# Editing a nanobody against a GIY-YIG domain-containing protein

The target is a GIY-YIG domain-containing protein from the Parcubacteria group, possibly a single domain of it.

Target sequence: MDSGIVYLLFSLKDHKTYLGSTDNLDRRMGEHNAGKTFSTKNRRPLKLVYKEIFDTILEARNRERYLKSRKGRKELRDIFISLNIGE

Starting nanobody: QVQLQESGGGSVQAGGSLRLSCVASGSTSGIELMDWYRQAPGKQRELVAGIDDDGDKEYGDFVKGRFTISRDNAKNTVYLQMDSLKPEDTAVYYCAALDIEDDYIYNLYWGHGTQVTVSS

Here is the predicted structure of the unmutated complex.
């Protein structure tokens, strides 16, 4: 029962995004908001704007890796457009 | 910051050709994808063509070989050669760029658009 979540954060400070994956989104958001994540501590406040839910954390990790790949970046771009990011 | 400026739009009769240009300026070293989108009044924005930093290309289904995207890396410029234009190609054409600053900071930039009008 270890589901996985790919999630996208939007920084209200720099208007840019953060893409990650986790097995516990509530815990992970708590870490981001508390400034415990080096890559986002200076980018707060952060807003969760998108998530995908998977049956396993392994599937979520693979999805995150795919979206960050050259092939998957086209799909990530389409997600951004659907969310009006960059507009 | 990345700024995108389109040019080359205008009016043409059906069957004609136009060539659009999009120049990227500013902090351009992280641009991985450059795309053309179009939007007609009352319709959803749709992908026309895209090209990545390796030169791999994609086209919207409606293009059917009529348009060609190309890139001049030295000038940070992407071109859209539009041939065999039809009235249904009438739209504002937008340039977009996907910029990546590190493994997890992703940015999407848009140009202001250039009007293409194709008359019967």
């Amino acid at each position: 029962m270890d589901s996985g979540i790919v999630y996208l954060l939007f920084s209200l400070k720099d208007h840019k995004t953060y893409l990650g994956s986790t097995d516990n989104l509530d815990r992970r958001m708590g870490e981001h908001n508390a400034g415990k994540t080096f890559s986002t501590k200076n980018r707060r406040p952060l807003k969760l704007v998108y998530k995908e839910i998977f049956d396993t954390i392994l599937e979520a990790r693979n999805r995150e890796r795919y979206l960050k790949s050259r092939k998957g970046r086209k799909e990530l771009r389409d997600i951004f457009i659907s969310l009006n990011i960059g507009e | 910051q990345v700024q995108l400026q389109e040019s080359g739009g205008g009016s043409v009769q059906a069957g004609g050709s136009l060539r659009l240009s999009c120049v990227a300026s500013g902090s351009t070293s992280g641009i991985e994808l450059m795309d053309w989108y179009r939007q007609a009044p009352g319709k959803q924005r749709e992908l026309v063509a895209g090209i990545d930093d390796d030169g791999d290309k994609e086209y919207g289904d409606f293009v059917k070989g009529r348009f060609t995207i190309s890139r001049d890396n030295a000038k940070n410029t992407v071109y859209l050669q539009m041939d065999s234009l039809k009235p249904e190609d009438t739209a504002v054409y937008y340039c977009a760029a996907l910029d990546i600053e590190d493994d997890y900071i992703y940015n999407l930039y848009w140009g202001h658009g250039t009007q293409v009008t194709v008359s019967s």

All structures and binding effects here are computed rather than measured. Residues are numbered sequentially along each chain, without an antibody numbering scheme.

## The site

The target presents a basic stretch, Lys68, Arg70, Arg73, Lys74 and Arg77, followed by the hydrophobic helix residues Leu76, Phe80 and Ile81. A strand contributes Lys16 through Leu19. The nanobody's CDR1 and CDR2 loops face the basic stretch, CDR3 reaches both strand and helices, and framework residues meet target Arg77, Ile81 and Glu87.

Each mutant is made from, and compared with, the working design: the best so far, initially the starting nanobody.

## Leu98→Ser

Leu98→Ser is predicted to diminish affinity. In CDR3, Leu98 rests against target Arg73 and Phe80. Serine is short and polar, so it probably cannot replace that nonpolar packing, although the mutant has no reliable modelled structure to confirm this. Leucine stays.

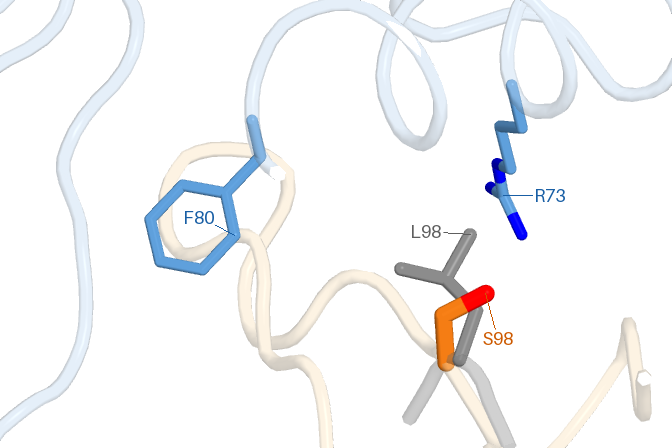
Leu98→Ser, with the old side chain in gray, the new one in orange, and target Arg73 and Phe80 in blue. Throughout, dashed lines are the polar contacts of just the one model drawn; some don't hold up in repeat predictions, and the text doesn't count them.

## Glu58→Pro

The binder with Glu58→Pro is expected to bind far less avidly than the working design. Glu58 in CDR2 lies against target Lys74 and forms salt bridges with Lys74 and Arg77. Proline removes the charge and constrains the backbone. Either could matter, but the mutant cannot be placed on the target with confidence.

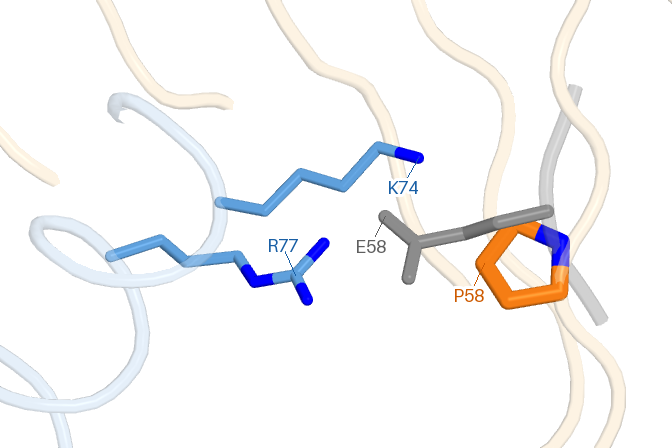
Glu58→Pro beside target Lys74 and Arg77.

## Glu58→Arg

After Glu58→Arg, the binder shows a predicted loss in affinity. Its placement is again uncertain, but arginine would bring positive charge to where glutamate pairs with target Lys74 and Arg77. Both replacements remove the acid, suggesting that its charge is useful. Glu58 is retained.

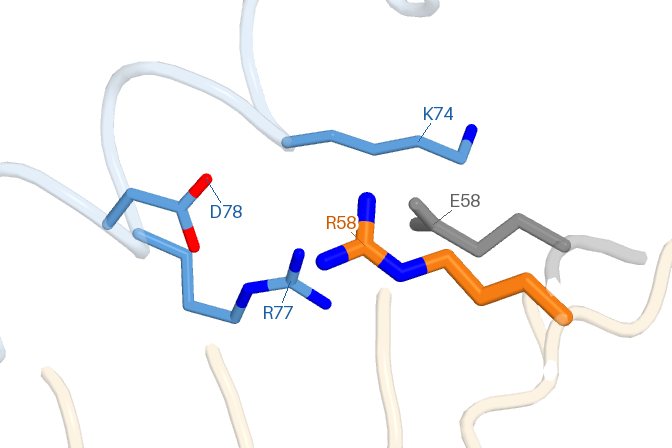
Glu58→Arg with target Lys74, Arg77 and Asp78.

## Asp103→Glu

With Asp103→Glu, the binder outperforms the working design in the predictions. Asp103 in CDR3 only grazes target Lys68, whereas Glu103 hydrogen-bonds to it through the binder's backbone. The charge is unchanged, so the longer side chain may help by letting the loop settle differently. Glu103 enters the working design.

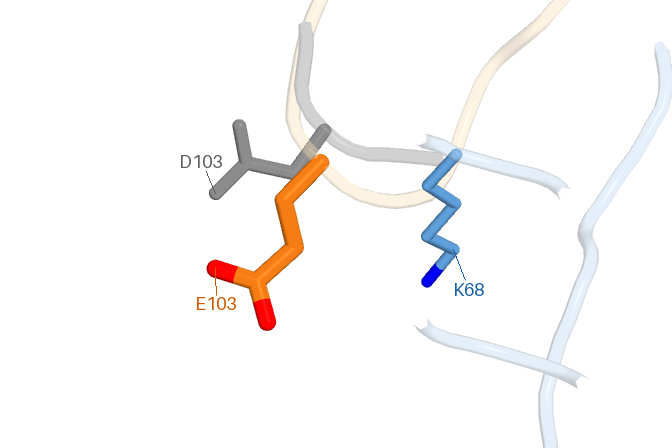
Asp103→Glu beside target Lys68.

## Leu33→Phe

The Leu33→Phe mutant is computed to bind much worse. In the working design, CDR1's Leu33 nestles against target Lys74 and Arg77. Phenylalanine meets Arg73 and Lys74 instead. A broad, rigid ring may fit among these long side chains less well than leucine, giving up the packing on Arg77.

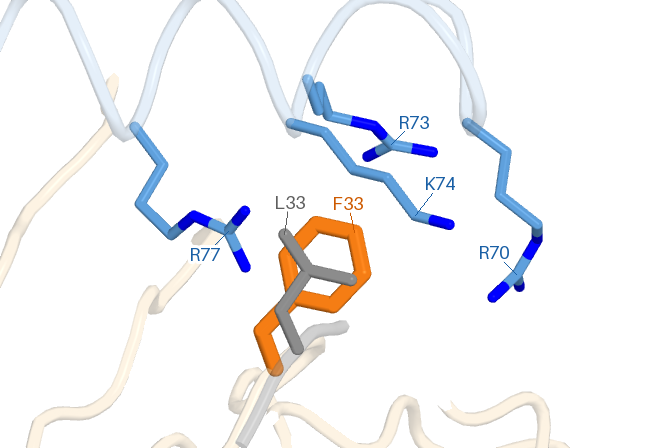
Leu33→Phe among target Arg70, Arg73, Lys74 and Arg77.

## Leu33→Tyr

Leu33→Tyr sharply diminishes predicted affinity. Like phenylalanine, tyrosine contacts target Arg73 and Lys74 and leaves Arg77. It adds a hydrogen bond to the target's Arg70 backbone, and binder Asp52 gains a salt bridge with Arg70, but binder Tyr37 loses its hydrogen bond to Arg77. Both aromatic edits suggest that the fit around Arg77 matters more than added contacts. Leu33 stays.

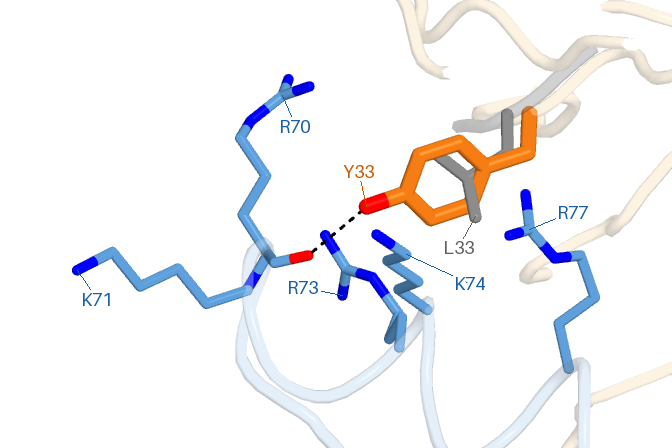
Leu33→Tyr with target Arg70, Arg73, Lys74 and Arg77.

## Asp35→Gly

The binder with Asp35→Gly is predicted to bind less avidly than the working design. Asp35 in CDR1 touches target Arg77 and forms a salt bridge with it, while glycine makes no lasting contact. Binder Tyr37 now packs against Arg77 and Asp52 pairs with target Arg70, apparently without compensating. Binder Tyr106 also loses its backbone-to-backbone hydrogen bond with target Thr17.

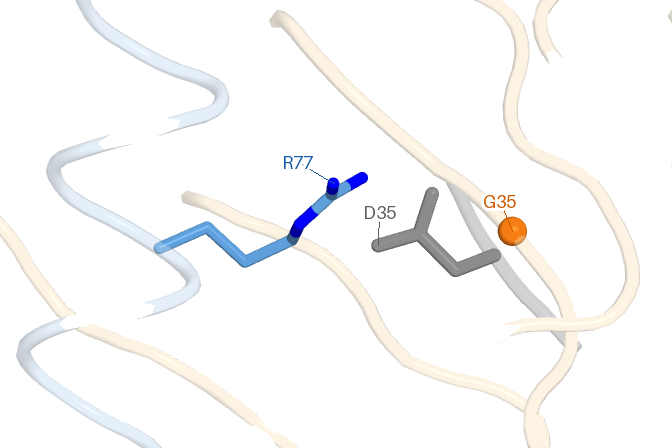
Asp35→Gly beside target Arg77.

## Asp56→Glu and Tyr109→Trp

Carrying Asp56→Glu and Tyr109→Trp, the binder is expected to underperform the working design. Neither acid at CDR2 position 56 holds a steady contact here. In CDR3, tryptophan lies against target Lys16, which tyrosine only brushes. These contacts do not explain the loss, and neither edit is tested alone. Both are dropped.

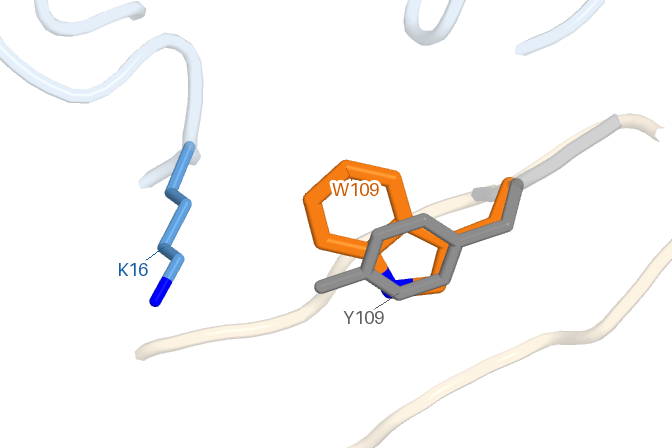
Tyr109→Trp beside target Lys16.

## Asp35→Met

After Asp35→Met, the binder shows a large loss in computed affinity. Methionine still touches target Arg77 but cannot form the salt bridge, and the bond between the backbones of binder Tyr106 and target Thr17 disappears again. Together with glycine, this suggests that position 35 needs charge pairing, which filling the space cannot supply. Asp35 stays.

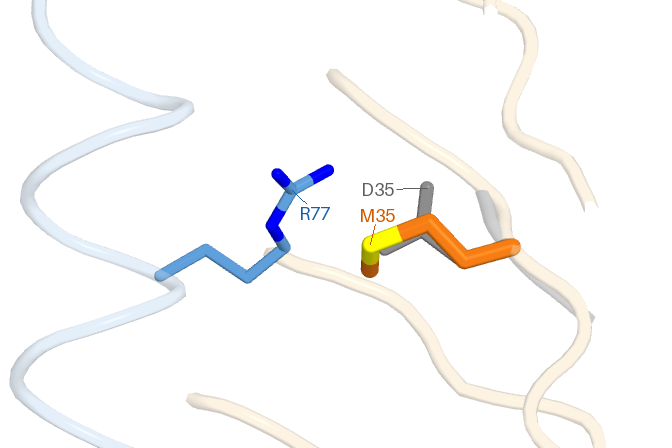
Asp35→Met beside target Arg77.

## Asn107→Asp

The Asn107→Asp mutant is predicted to bind much worse. Both residues at this CDR3 position lie against target Lys16, and the new acid gains no salt bridge there. Elsewhere, binder Glu32 loses a salt bridge with target Arg70. The local contacts leave so large a loss unexplained, though partly burying an unpaired charge is one possibility. Asn107 is retained.

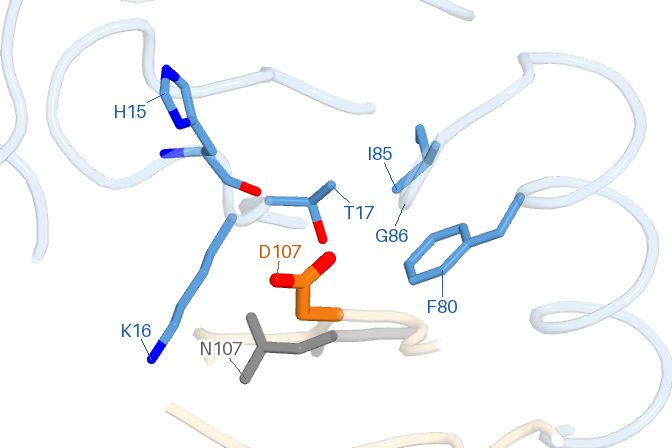
Asn107→Asp with target residues including Lys16, Thr17 and Phe80.

## Tyr104→Gln

Tyr104→Gln is expected to diminish affinity. Glutamine preserves this CDR3 position's packing against target Tyr18 and its backbone pairing with Leu19, and adds a hydrogen bond to Lys68. The contacts alone therefore do not explain the loss. Perhaps a flexible amide covers Tyr18 less well than a flat ring. The edit is discarded.

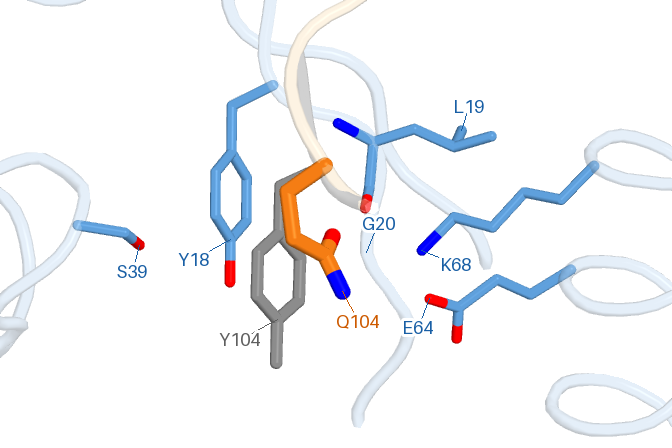
Tyr104→Gln with target residues including Tyr18, Leu19 and Lys68.

## Leu98→Ser and Tyr104→Trp

With Leu98→Ser and Tyr104→Trp, the binder is predicted to bind far less avidly. No dependable structure shows what becomes of Leu98's contacts with target Arg73 and Phe80, or Tyr104's with target Tyr18 and Leu19. Serine alone is unfavorable in the starting design. Tryptophan's bulk may add to the cost, but its share is not isolated. Neither edit is kept.

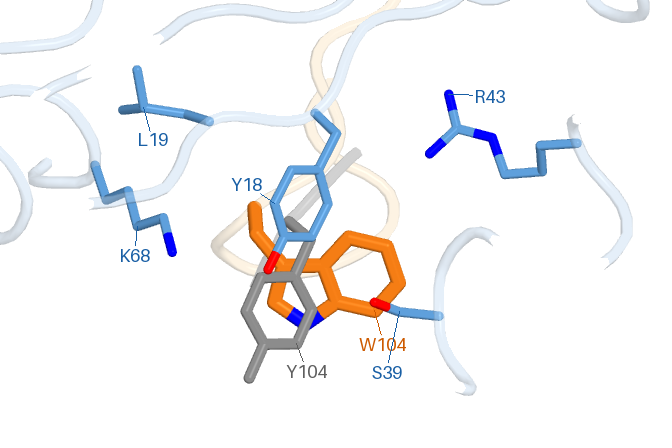
Tyr104→Trp with target Tyr18, Leu19, Ser39, Arg43 and Lys68.

## Ile105→Leu and Tyr106→Trp

After Ile105→Leu and Tyr106→Trp in CDR3, predicted affinity falls steeply. Leu105 keeps contact with target Lys16 but loses Arg43. Trp106 preserves the backbone bonding to target Thr17 and the packing against Lys68, Leu76 and Phe80. Binder Ile100 leaves target Arg73, while binder Asp53 and Glu58 gain salt bridges with Arg73 and Lys74, respectively. Altered branching or a larger ring may disturb a close fit, and both edits are dropped.

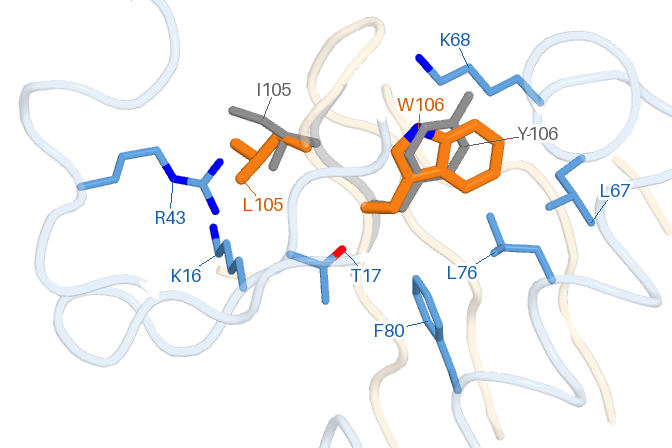
Ile105→Leu and Tyr106→Trp with target residues including Lys16, Thr17, Arg43, Leu76 and Phe80.

## Asp54→Glu and Tyr104→His

With Asp54→Glu and Tyr104→His, the binder is computed to outperform the working design. In CDR2, the longer Glu54 keeps the salt bridge with target Arg70 and also packs against it. His104 retains the contacts with target Tyr18 and Leu19, adding hydrogen bonds to Lys68 and the Leu19 backbone. Its compact ring may combine tyrosine's flat face with glutamine's polarity.

Elsewhere, binder Asp52 pairs with target Arg70, and binder Asn107 bonds to the target's Thr17 backbone as Tyr106 loses its backbone pairing there. Neither edit can be credited alone, and both are carried forward.

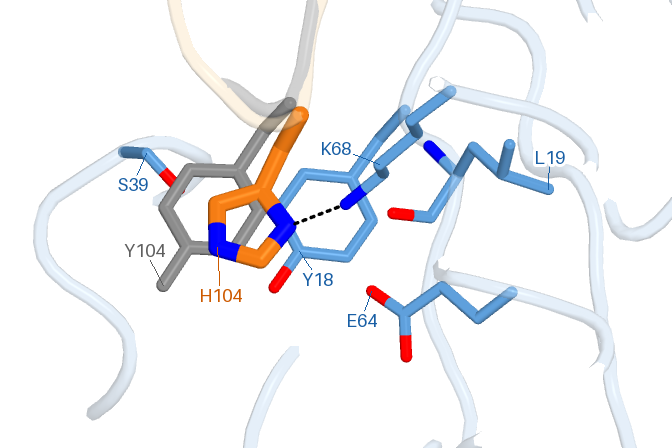
Tyr104→His with target Tyr18, Leu19, Ser39, Glu64 and Lys68.

## Leu98→Pro and Tyr106→Phe

The mutant with Leu98→Pro and Tyr106→Phe is expected to bind much worse. Pro98 keeps target Arg73 but trades Phe80 for Arg77. Phe106, lacking the hydroxyl, trades target Lys68 for Arg77 and regains backbone pairing with Thr17. Changes spread further: binder Glu101 stops packing against target Lys16, and binder Asn107 loses its bond to Thr17. CDR3 appears to rearrange, which either edit could cause. Neither is kept.

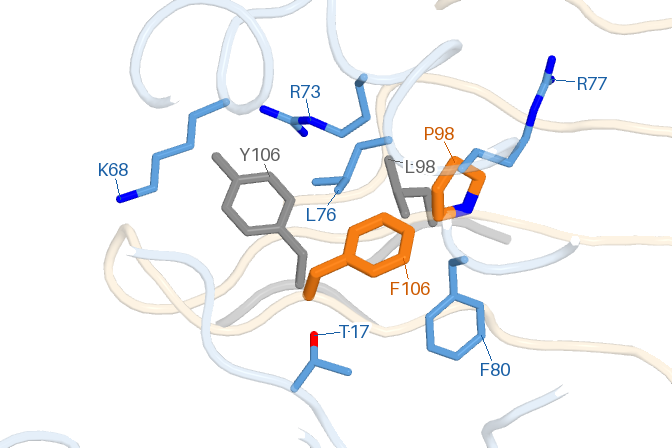
Leu98→Pro and Tyr106→Phe with target Thr17, Lys68, Arg73, Leu76, Arg77 and Phe80.

## Glu32→Asp

Glu32→Asp is predicted to enhance affinity. In the working design, CDR1's Glu32 lies against target Arg73 and forms a salt bridge with it. Aspartate keeps these contacts and also pairs with Arg70, while binder Leu33 and Tyr106 gain packing against Arg73. The shorter acid seems better positioned to serve both arginines. Asp32 joins the working design.

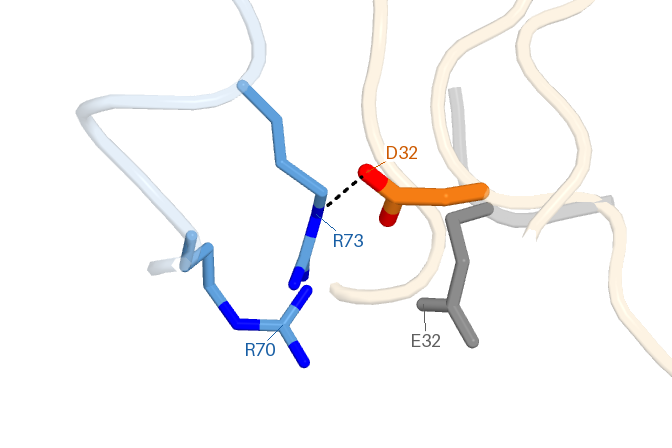
Glu32→Asp beside target Arg70 and Arg73.

## Leu108→Arg

The binder with Leu108→Arg is expected to bind far less avidly than the working design. Leu108 in CDR3 covers target Phe80 and Ile81. Arginine reaches Arg77 and Ile85 as well, but binder Tyr37 loses its hydrogen bond to Arg77. Placing positive charge on a hydrophobic patch beside another arginine probably costs more than the extra contact returns. Leu108 stays.

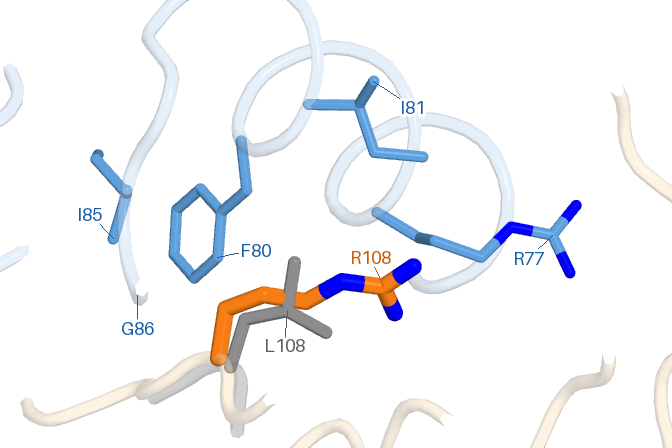
Leu108→Arg with target Arg77, Phe80, Ile81, Ile85 and Gly86.

## The final design

The best design carries Glu32→Asp, Asp54→Glu, Asp103→Glu and Tyr104→His. It is predicted to bind far better than the starting nanobody, and its interface is modelled with confidence.

Final sequence: QVQLQESGGGSVQAGGSLRLSCVASGSTSGIDLMDWYRQAPGKQRELVAGIDDEGDKEYGDFVKGRFTISRDNAKNTVYLQMDSLKPEDTAVYYCAALDIEDEHIYNLYWGHGTQVTVSS

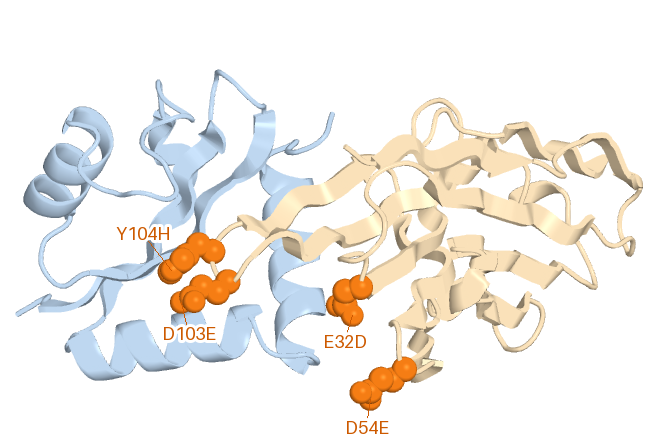
The final complex, with the target in pale blue, the binder in pale orange, and side chains that differ from the start as orange spheres.

## What this target wants from a binder

The predictions favor acids facing the basic stretch. Binder Asp32 pairs with target Arg70 and Arg73, binder Asp52, Asp53 and Glu54 with Arg70, and binder Asp35 and Glu58 with Arg77. The preferred length depends on position: aspartate at 32, glutamate at 103.

They also favor leucine at binder position 33, against target Arg73, Lys74 and Arg77, and at 98 and 108, around target Phe80. Along the target strand, the preferred CDR3 has the small polar ring of His104, tested only together with Glu54, followed by Ile105, Tyr106 and neutral Asn107.

The predictions argue against aromatic rings at binder position 33, removing the acids at 35 or 58, serine at 98, glutamine at 104, aspartate at 107 and arginine at 108. Added contacts alone are a poor guide, since several mutants gain them while losing predicted affinity.